# Side-chain swaps in an antibody against a polyketide cyclase

The target is a polyketide cyclase from Streptomycetaceae, possibly a single domain of it: MQWKTRIGVAASPDALWKVVAEVERWPEFIATMRRVEPLDDRELGPGSLVLIAQPRMPVLRWRITEWTPGRSFTWQSTSAGVTTTATHAVAPADGGSALTLGVGQTGFLAPLVGLLTGRQTRRYVEIEAMSTKSRAEESA

The starting binder is an antibody Fv: VH: EVQLLESGGGLVQPGGSLRLSCAASGFLISINLMNWVRQAPGKGLEWVSSIISLLGKTYYADSVKGRFTISRDNSKNTLYLQMNSLRAEDTAVYYCAGLLVLENYYVWGQGTTVTVSS VL: DIQMTQSPSSLSASVGDRVTITCRSSQRNDADVNWYQQKPGKAPKLLIFVTVLRKSGVPSRFRGSGSETDFTLTISGLQPEDSATYYCQQQLDPPLTFGGGTKVEIK

Co-folded model of the target and the binder:
Amino acid sequence: MQWKTRIGVAASPDALWKVVAEVERWPEFIATMRRVEPLDDRELGPGSLVLIAQPRMPVLRWRITEWTPGRSFTWQSTSAGVTTTATHAVAPADGGSALTLGVGQTGFLAPLVGLLTGRQTRRYVEIEAMSTKSRAEESA
Amino acid sequence: EVQLLESGGGLVQPGGSLRLSCAASGFLISINLMNWVRQAPGKGLEWVSSIISLLGKTYYADSVKGRFTISRDNSKNTLYLQMNSLRAEDTAVYYCAGLLVLENYYVWGQGTTVTVSS
Amino acid sequence: DIQMTQSPSSLSASVGDRVTITCRSSQRNDADVNWYQQKPGKAPKLLIFVTVLRKSGVPSRFRGSGSETDFTLTISGLQPEDSATYYCQQQLDPPLTFGGGTKVEIK
Repeated sequence: MQWKTRIGVAASPDALWKVVAEVERWPEFIATMRRVEPLDDRELGPGSLVLIAQPRMPVLRWRITEWTPGRSFTWQSTSAGVTTTATHAVAPADGGSALTLGVGQTGFLAPLVGLLTGRQTRRYVEIEAMSTKSRAEESA
Repeated sequence: EVQLLESGGGLVQPGGSLRLSCAASGFLISINLMNWVRQAPGKGLEWVSSIISLLGKTYYADSVKGRFTISRDNSKNTLYLQMNSLRAEDTAVYYCAGLLVLENYYVWGQGTTVTVSS
Repeated sequence: DIQMTQSPSSLSASVGDRVTITCRSSQRNDADVNWYQQKPGKAPKLLIFVTVLRKSGVPSRFRGSGSETDFTLTISGLQPEDSATYYCQQQLDPPLTFGGGTKVEIK
């Protein structure tokens, strides 16, 4: 499974990035994020571990694999037979900025999990995008 | 309660055949990964075979390829292992195990004993 | 195929000790490693899945860690009931191989 969404945000790239990067605050404004908890006592960066609880999903541990301040970050979560990669990118665009969120799954169970949960996964990514947009536009 | 119950083990001569069954309750095998794992007397655990029930995709250890066939009957919520051309080294306790993929939940049966001896 | 090399094969320790068991994967693994406890005559019980997550009801003295090729199960404050054989298993790609096992005995 692989899916991506891009939306325009009426806020500067810096303002949008601030919302995206403060992952522990996501439960304040993203309804599908019940808990987002960094597991290390350090600034987020490559190798950082974050625990995420979402409705109707197992609690998952995510590892940051790429962290480019002001621009993007990527993290991965492994569940038996499936590795999920989620990407978060911020760019300048007409009217302020653009948010791009992507999700992809690999592994020998990815076809099964994709059939069972693909619609829900896409819905959750869309909710994350719209909620992040709204929060960034409020702060602008 | 989530449970797996194996049956069909017994004593068989080399070259013989047995069919193991694993009845599941409390969850559906049809949406999950189902496995057979064996343990020879005094030895460690050995993965034998898996099936992604919904897709019918099967996997086998090299030691059993061509001799063993994993299958399921989703309407009976039952996993099977057809074992042909049995050898002495197939003597083991055979466990049925499931991974409930949406819950990251593992369930094991209590095992059924297969003895291959003259 | 991914091989899991588990060490030590056995160990003996006292109640209260910290015990460390390791598995090395022959190929890089995205932290898709399980740890099981098995007592004589019983089916294996899952302790840790995806390298670090404890199954519900597993005491906090059991801790999983590791990444890429090196994975560890640590028992902090060994208890008498922890006498058992422990196995790692990779769940990343079939064949879903197990380590050779570690027998833990209480002195």

The target site includes a hydrophobic loop and helix from Phe108 to Leu116, a strand and loop from Thr78 to Gly81, and the stretch from Pro58 to Arg63. Numbering is sequential along each chain. All structures and outcomes here are computed predictions, untested by experiment. Each candidate is made from the best design so far, called the baseline.

## Heavy-chain L33K, light-chain D30L/D32S

Heavy-chain Leu33 contacts target Phe108 and Leu109, while the light-chain aspartates hydrogen-bond to target Thr78, Gly81 and Thr83. How does this candidate compare with the start?

Result: It probably performs far worse and is dropped. Its placement is uncertain, but putting charge against hydrophobic residues while removing hydrogen-bonding groups could be costly.

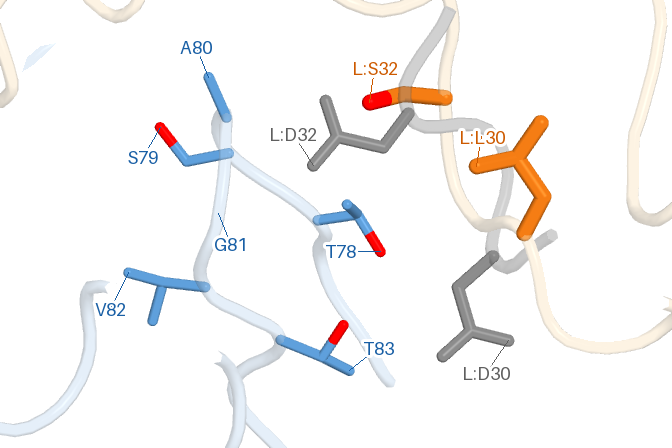
Light-chain D30L/D32S, overlaid on the earlier pose near target Thr78 to Thr83, with old side chains gray, new ones orange and target residues blue. Only one of the repeated predictions is pictured each time, with dashes for its possible hydrogen bonds; the text follows the consensus of the predictions, so the two can differ.

## Heavy-chain I52V, light-chain D30N/R54L

Heavy-chain Ile52 touches target Leu109 and Leu112. Light-chain Asp30 hydrogen-bonds to target Thr78 and Thr83, and light-chain Arg54 has no lasting contact. How is binding affected?

Result: Positively, by prediction, and this becomes the baseline. The valine keeps target Leu112, the asparagine keeps both hydrogen bonds, and the leucine stays off the target. These contacts do not explain the gain.

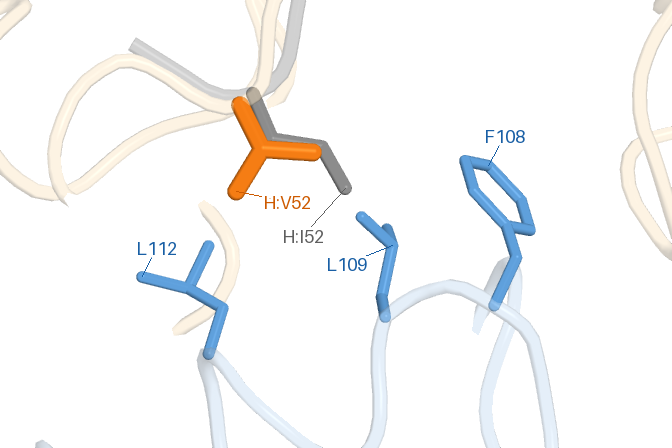
Heavy-chain I52V beside target Phe108, Leu109 and Leu112.

## Heavy-chain L99I/L102Y/N104H

Heavy-chain Leu99, Leu102 and Asn104 meet target Ala80, Leu116 and Pro58, respectively. Could these swaps tighten the hold?

Result: No, a looser hold is predicted, so the baseline stays. The histidine hydrogen-bonds to target Ser79, but the isoleucine and tyrosine give up target Ala80 and Leu116. Lost hydrophobic packing may outweigh the polar gains.

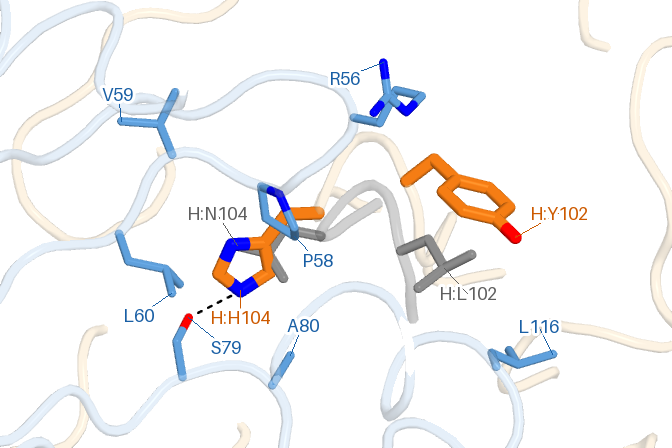
Heavy-chain L102Y/N104H near target Pro58, Ser79 and Leu116.

## Light-chain D32P

Light-chain Asp32 rests against target Thr78 and Ala80 and hydrogen-bonds to the target's Gly81 backbone. Does proline strengthen, weaken or preserve binding?

Result: It weakens it, by this estimate, and is discarded. Proline touches target Ser79, and several heavy-chain contacts with the helix disappear. Its ring cannot hydrogen-bond, which likely costs the loop an anchor.

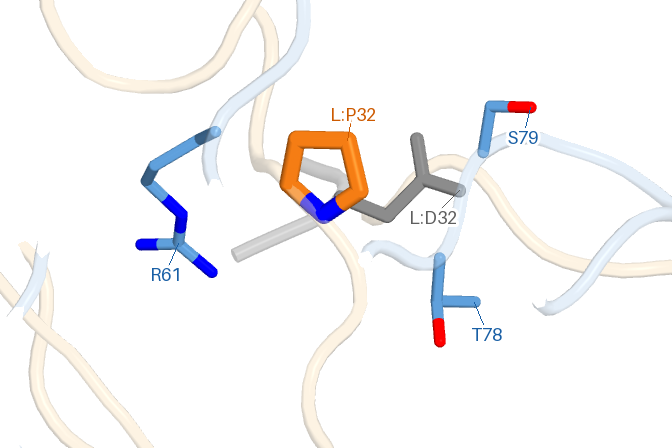
Light-chain D32P near target Arg61, Thr78 and Ser79, with the old binder overlaid on the new pose.

## Heavy-chain L28S

Heavy-chain Leu28 makes no regular contact with the target. How does serine compare?

Result: It probably outperforms the baseline and is carried forward. The serine also stays clear of the target, but contacts shift elsewhere. Light-chain Glu68 gains a salt bridge to target Arg63, and light-chain Gln91 leaves target Ala80 and Gly81. The benefit appears indirect, perhaps through a changed seating of the antibody.

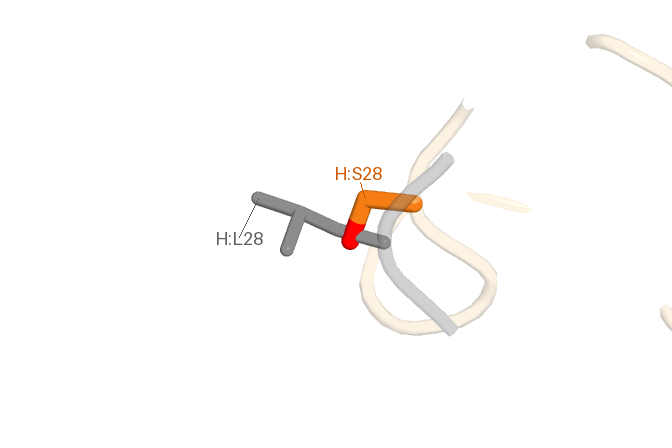
Heavy-chain L28S, with no target residue near enough to draw.

## Heavy-chain N32V/L33F, light-chain T51W

Heavy-chain Asn32 grazes target Leu112, and heavy-chain Leu33 contacts target Phe108 and Leu109. Light-chain Thr51 hydrogen-bonds to target Arg61. How is binding affected?

Result: Very negatively, as modelled, so the baseline stands. The phenylalanine retains both partners, while the valine has none. The tryptophan touches target Arg61 without a hydrogen bond, and light-chain Asp32 loses its salt bridge to that arginine. Disrupting this polar network may contribute.

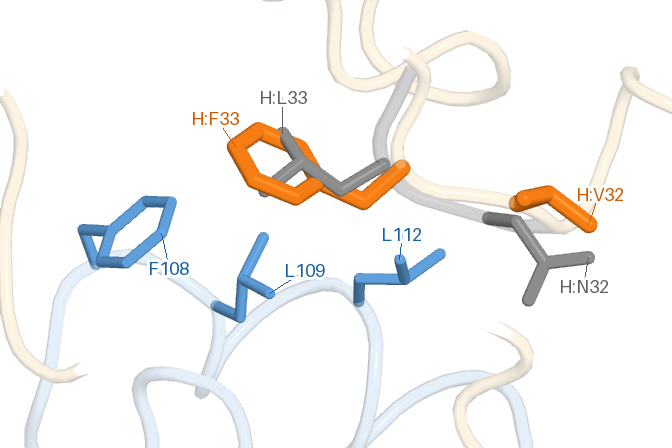
Heavy-chain N32V/L33F beside target Phe108, Leu109 and Leu112.

## Light-chain V50R

Light-chain Val50 lies against target Arg61. Could arginine give a tighter hold?

Result: No, the predicted hold is much looser, and valine stays. The arginine reaches target Ser79 and the target's Val59 backbone, but light-chain Asp32 loses its bonds to target Arg61 and Thr78. A long, positive side chain probably competes with the target's own arginine.

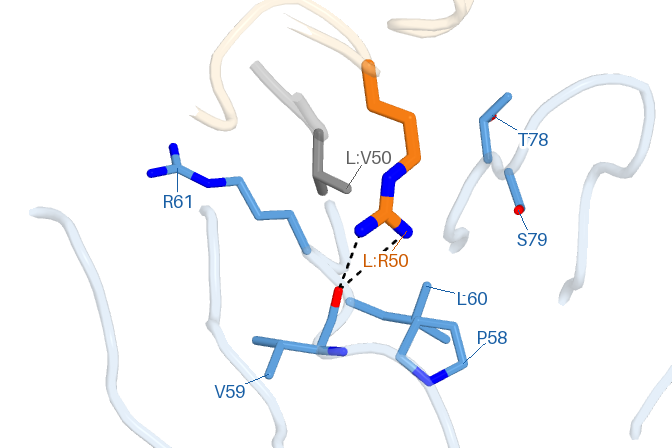
Light-chain V50R among target Val59, Arg61 and Ser79.

## Heavy-chain L54N/V101A, light-chain N30L

Heavy-chain Leu54 contacts target Leu112, and heavy-chain Val101 skims the helix and target Pro58. Light-chain Asn30 now hydrogen-bonds to target Arg63 and Gln76. Is binding strengthened, weakened or preserved?

Result: Greatly weakened, by this estimate, and the candidate is dropped. The asparagine and leucine lose touch with the target, and the alanine only brushes target Pro58. Both hydrophobic and polar losses plausibly matter.

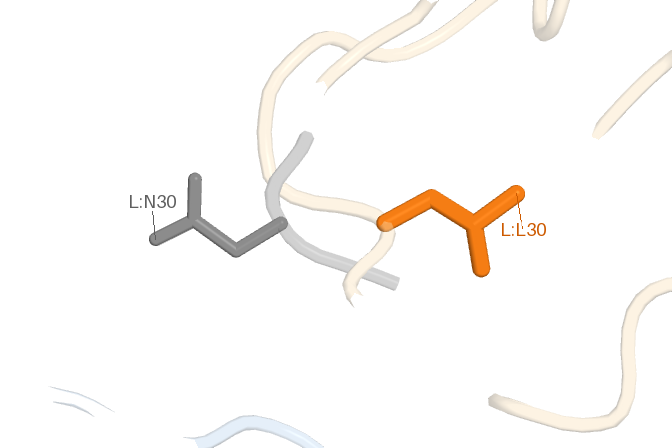
Light-chain N30L, with the old binder overlaid on the new pose and no target residue close enough to show.

## Heavy-chain V52G/Y59F, light-chain N30R

Heavy-chain Val52 meets target Leu109 and Leu112, heavy-chain Tyr59 meets target Phe108, and light-chain Asn30 bonds to target Arg63 and Gln76. How does this candidate compare?

Result: It probably falls far below the baseline, which stays. No reliable placement emerges, so explanations are tentative: glycine removes a hydrophobic side chain, and arginine may repel target Arg63.

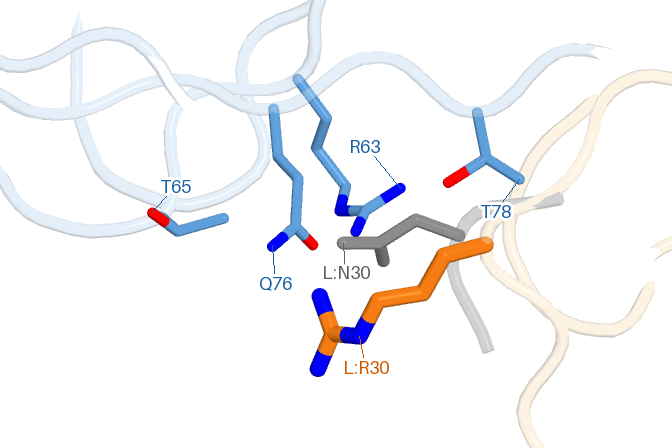
Light-chain N30R near target Arg63, Gln76 and Thr78.

## Heavy-chain L55W/V101F, light-chain D93V

Heavy-chain Leu55 and Val101 lightly touch the target helix, and light-chain Asp93 grazes target Phe108. How is binding affected?

Result: Negatively, in the prediction, so none is kept. The tryptophan settles against target Pro111 and Leu112, and the phenylalanine against target Val113, but heavy-chain Val52 loses target Leu109. The larger rings may displace existing packing.

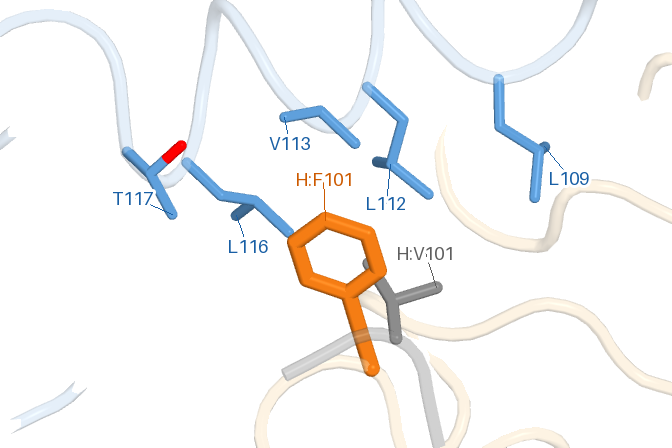
Heavy-chain V101F beside target Leu112, Val113 and Leu116.

## Heavy-chain N32F, light-chain Q91H/P94D

Heavy-chain Asn32 brushes target Leu112, while light-chain Gln91 and Pro94 contact target Phe108. Could these swaps tighten the hold?

Result: No, a looser hold is expected, and the baseline remains. The histidine engages target Ala80 and Gly81, and the aspartate has no stable partner. Although light-chain Pro95 picks up target Phe108, a charge at position 94 may suit that ring poorly.

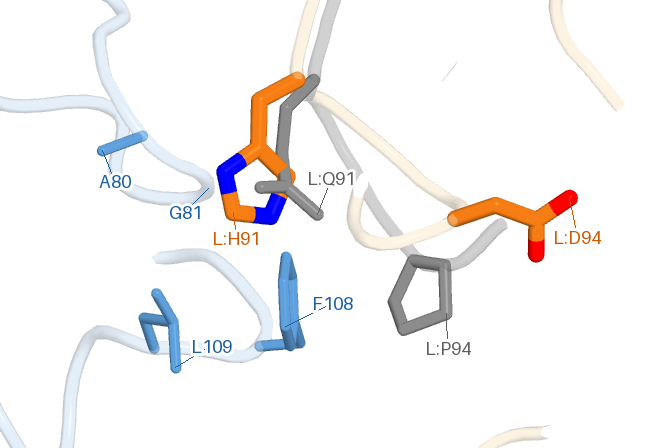
Light-chain Q91H/P94D near target Ala80, Gly81 and Phe108.

## Heavy-chain L55H/L102I, light-chain D32E

Both heavy-chain leucines make only glancing contacts. Light-chain Asp32 forms a salt bridge with target Arg61 and a backbone hydrogen bond with target Thr78. Do the swaps strengthen, weaken or preserve binding?

Result: They weaken it sharply, by this estimate, and are discarded. The glutamate bonds instead to the target backbone from Ser79 to Gly81, and the other new residues touch little. Its extra length may pull the light chain out of position despite the unchanged charge.

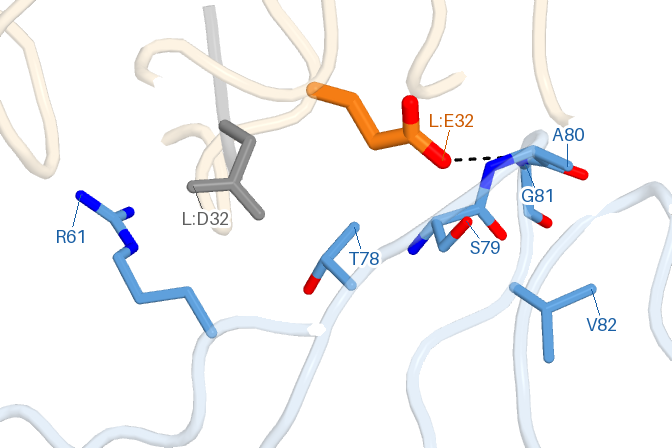
Light-chain D32E near target Arg61 and Thr78 to Val82.

## Light-chain L92H/P94S/P95E

Light-chain Leu92 skims the target around Gly81 and Phe108. Light-chain Pro94 rests on target Phe108, and light-chain Pro95 has no consistent partner. How does this candidate compare?

Result: It probably outperforms the baseline and replaces it. Of the new residues, only the serine steadily contacts the target, at Phe108. Elsewhere, heavy-chain Val101 gains target Leu116, and light-chain Asn29 bonds to target Thr78. Removing two prolines may let the loop settle differently, though no single swap can be credited.

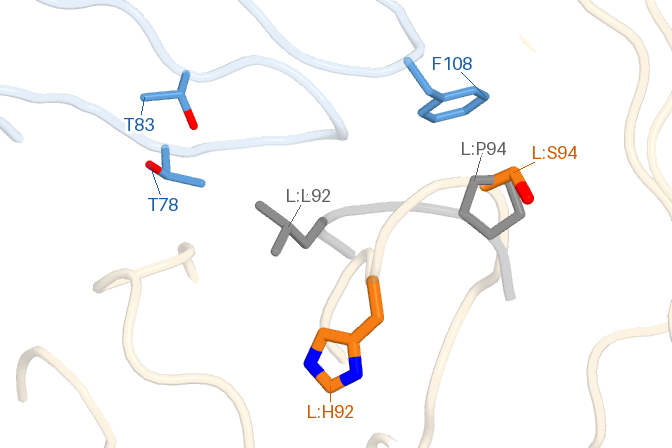
Light-chain L92H/P94S near target Thr78, Thr83 and Phe108.

## Light-chain S94A

Light-chain Ser94 sits against target Phe108. How is binding affected by alanine?

Result: Hardly at all, by prediction, so serine stays. Alanine makes the same contact, suggesting that the hydroxyl is dispensable.

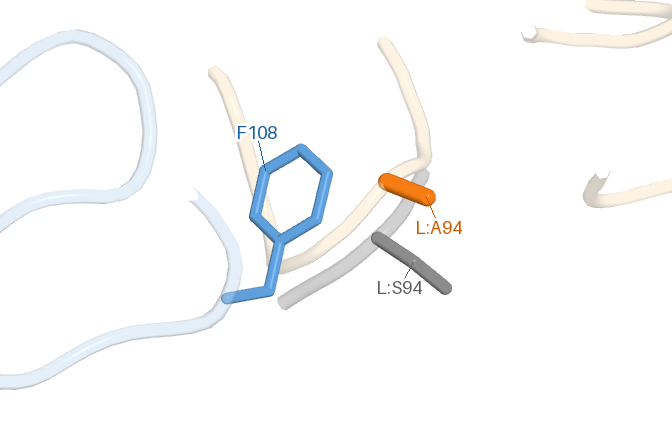
Light-chain S94A beside target Phe108.

## Heavy-chain L55Y/Y59E, light-chain D93S

Heavy-chain Leu55 grazes the helix. Heavy-chain Tyr59 contacts target Phe108, which light-chain Asp93 just reaches. Could these swaps tighten the hold?

Result: No, the modelled hold stays similar, and the baseline is retained. The tyrosine meets target Leu112 and the glutamate keeps target Phe108, but heavy-chain Leu33 and light-chain Gln91 leave that ring. Gains and losses seem to cancel.

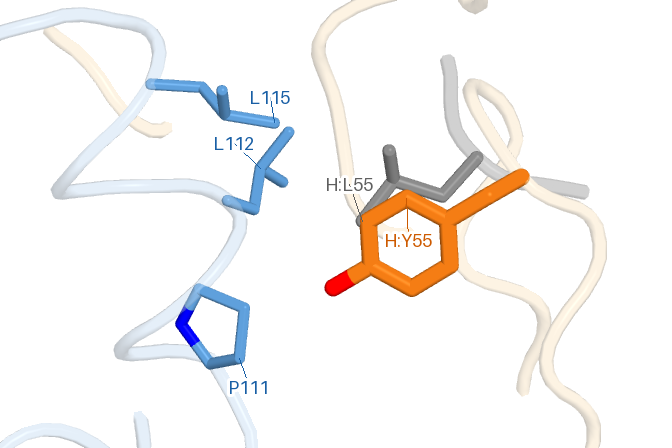
Heavy-chain L55Y beside target Pro111, Leu112 and Leu115.

## Heavy-chain L33F/L55T, light-chain L53F

Heavy-chain Leu33 contacts target Phe108 and Leu109, heavy-chain Leu55 skims the helix, and light-chain Leu53 meets target Leu51 and Val59. Is binding strengthened, weakened or preserved?

Result: Weakened, by this estimate, so the leucines stay. Both phenylalanines keep their partners, but the threonine loses contact, and heavy-chain Val52 leaves target Leu109 and Leu112. Added bulk may lift the neighboring loop off the helix.

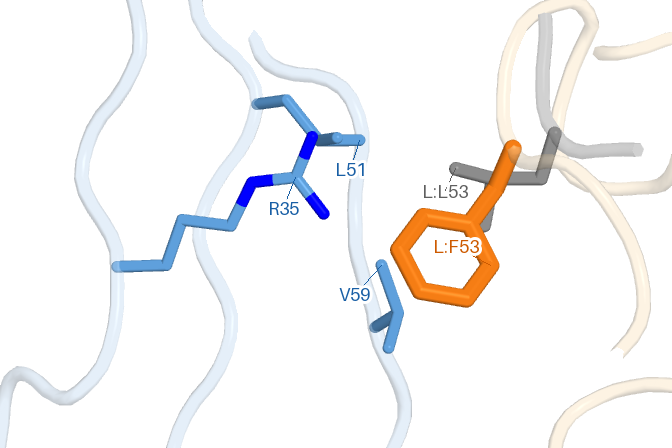
Light-chain L53F near target Arg35, Leu51 and Val59.

## Light-chain S94L

Light-chain Ser94 touches target Phe108. How does leucine compare?

Result: It probably does far worse than the baseline and is dropped. Leucine still meets the ring, but heavy-chain Leu33 loses target Phe108 and Leu109, and heavy-chain Val52 loses target Leu112. Since alanine is tolerated, crowding is the likely cause.

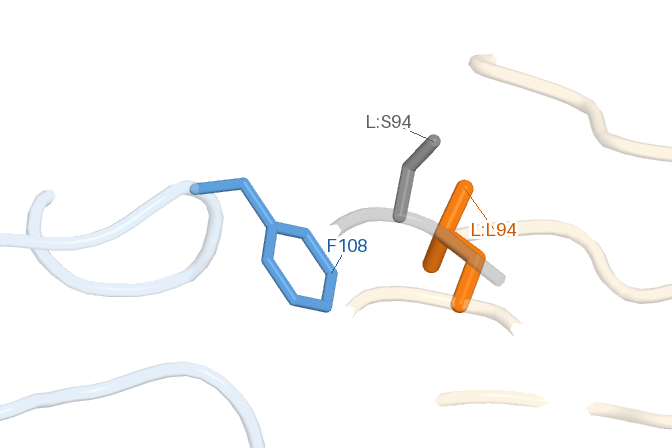
Light-chain S94L beside target Phe108.

## What does this target want from a binder?

The best design carries heavy-chain L28S/I52V and light-chain D30N/R54L/L92H/P94S/P95E. It is predicted to be far better than the start, with a confidently modelled interface.

Its sequence is: VH: EVQLLESGGGLVQPGGSLRLSCAASGFSISINLMNWVRQAPGKGLEWVSSIVSLLGKTYYADSVKGRFTISRDNSKNTLYLQMNSLRAEDTAVYYCAGLLVLENYYVWGQGTTVTVSS VL: DIQMTQSPSSLSASVGDRVTITCRSSQRNNADVNWYQQKPGKAPKLLIFVTVLLKSGVPSRFRGSGSETDFTLTISGLQPEDSATYYCQQQHDSELTFGGGTKVEIK

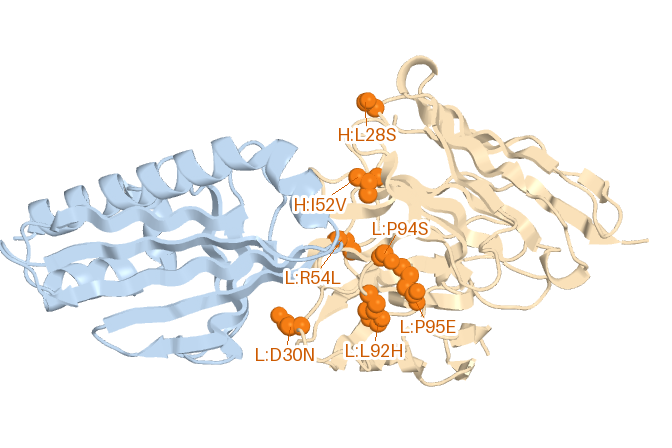
The final complex, with the target pale blue, the binder pale orange and side chains changed from the start as orange spheres.

On the hydrophobic patch, the predictions favor moderate aliphatic side chains: heavy-chain Ile31, Leu33, Val52, Leu54 and Val101 cover target Phe108, Leu109, Leu112 and Leu116. Heavy-chain Tyr59 and light-chain Gln91 help surround target Phe108, and light-chain position 94 does best as a small serine or alanine.

On the strands, they favor compact polar groups. Light-chain Asp32 pairs with target Arg61, supported by light-chain Asn30 and Thr51, while the acidic light-chain Glu68 pairs with target Arg63. Nearby, light-chain Leu53 covers target Leu51 and Val59.

The clearest things to avoid are light-chain proline at 32, arginine at 50 and leucine at 94, each tested alone. Combined swaps also cast doubt on other replacements of light-chain Asp32 and on charge or extra bulk at heavy-chain 33. Overall, the predictions favor keeping both regions engaged over adding bulk to either, and even a residue outside the interface can shift that fit.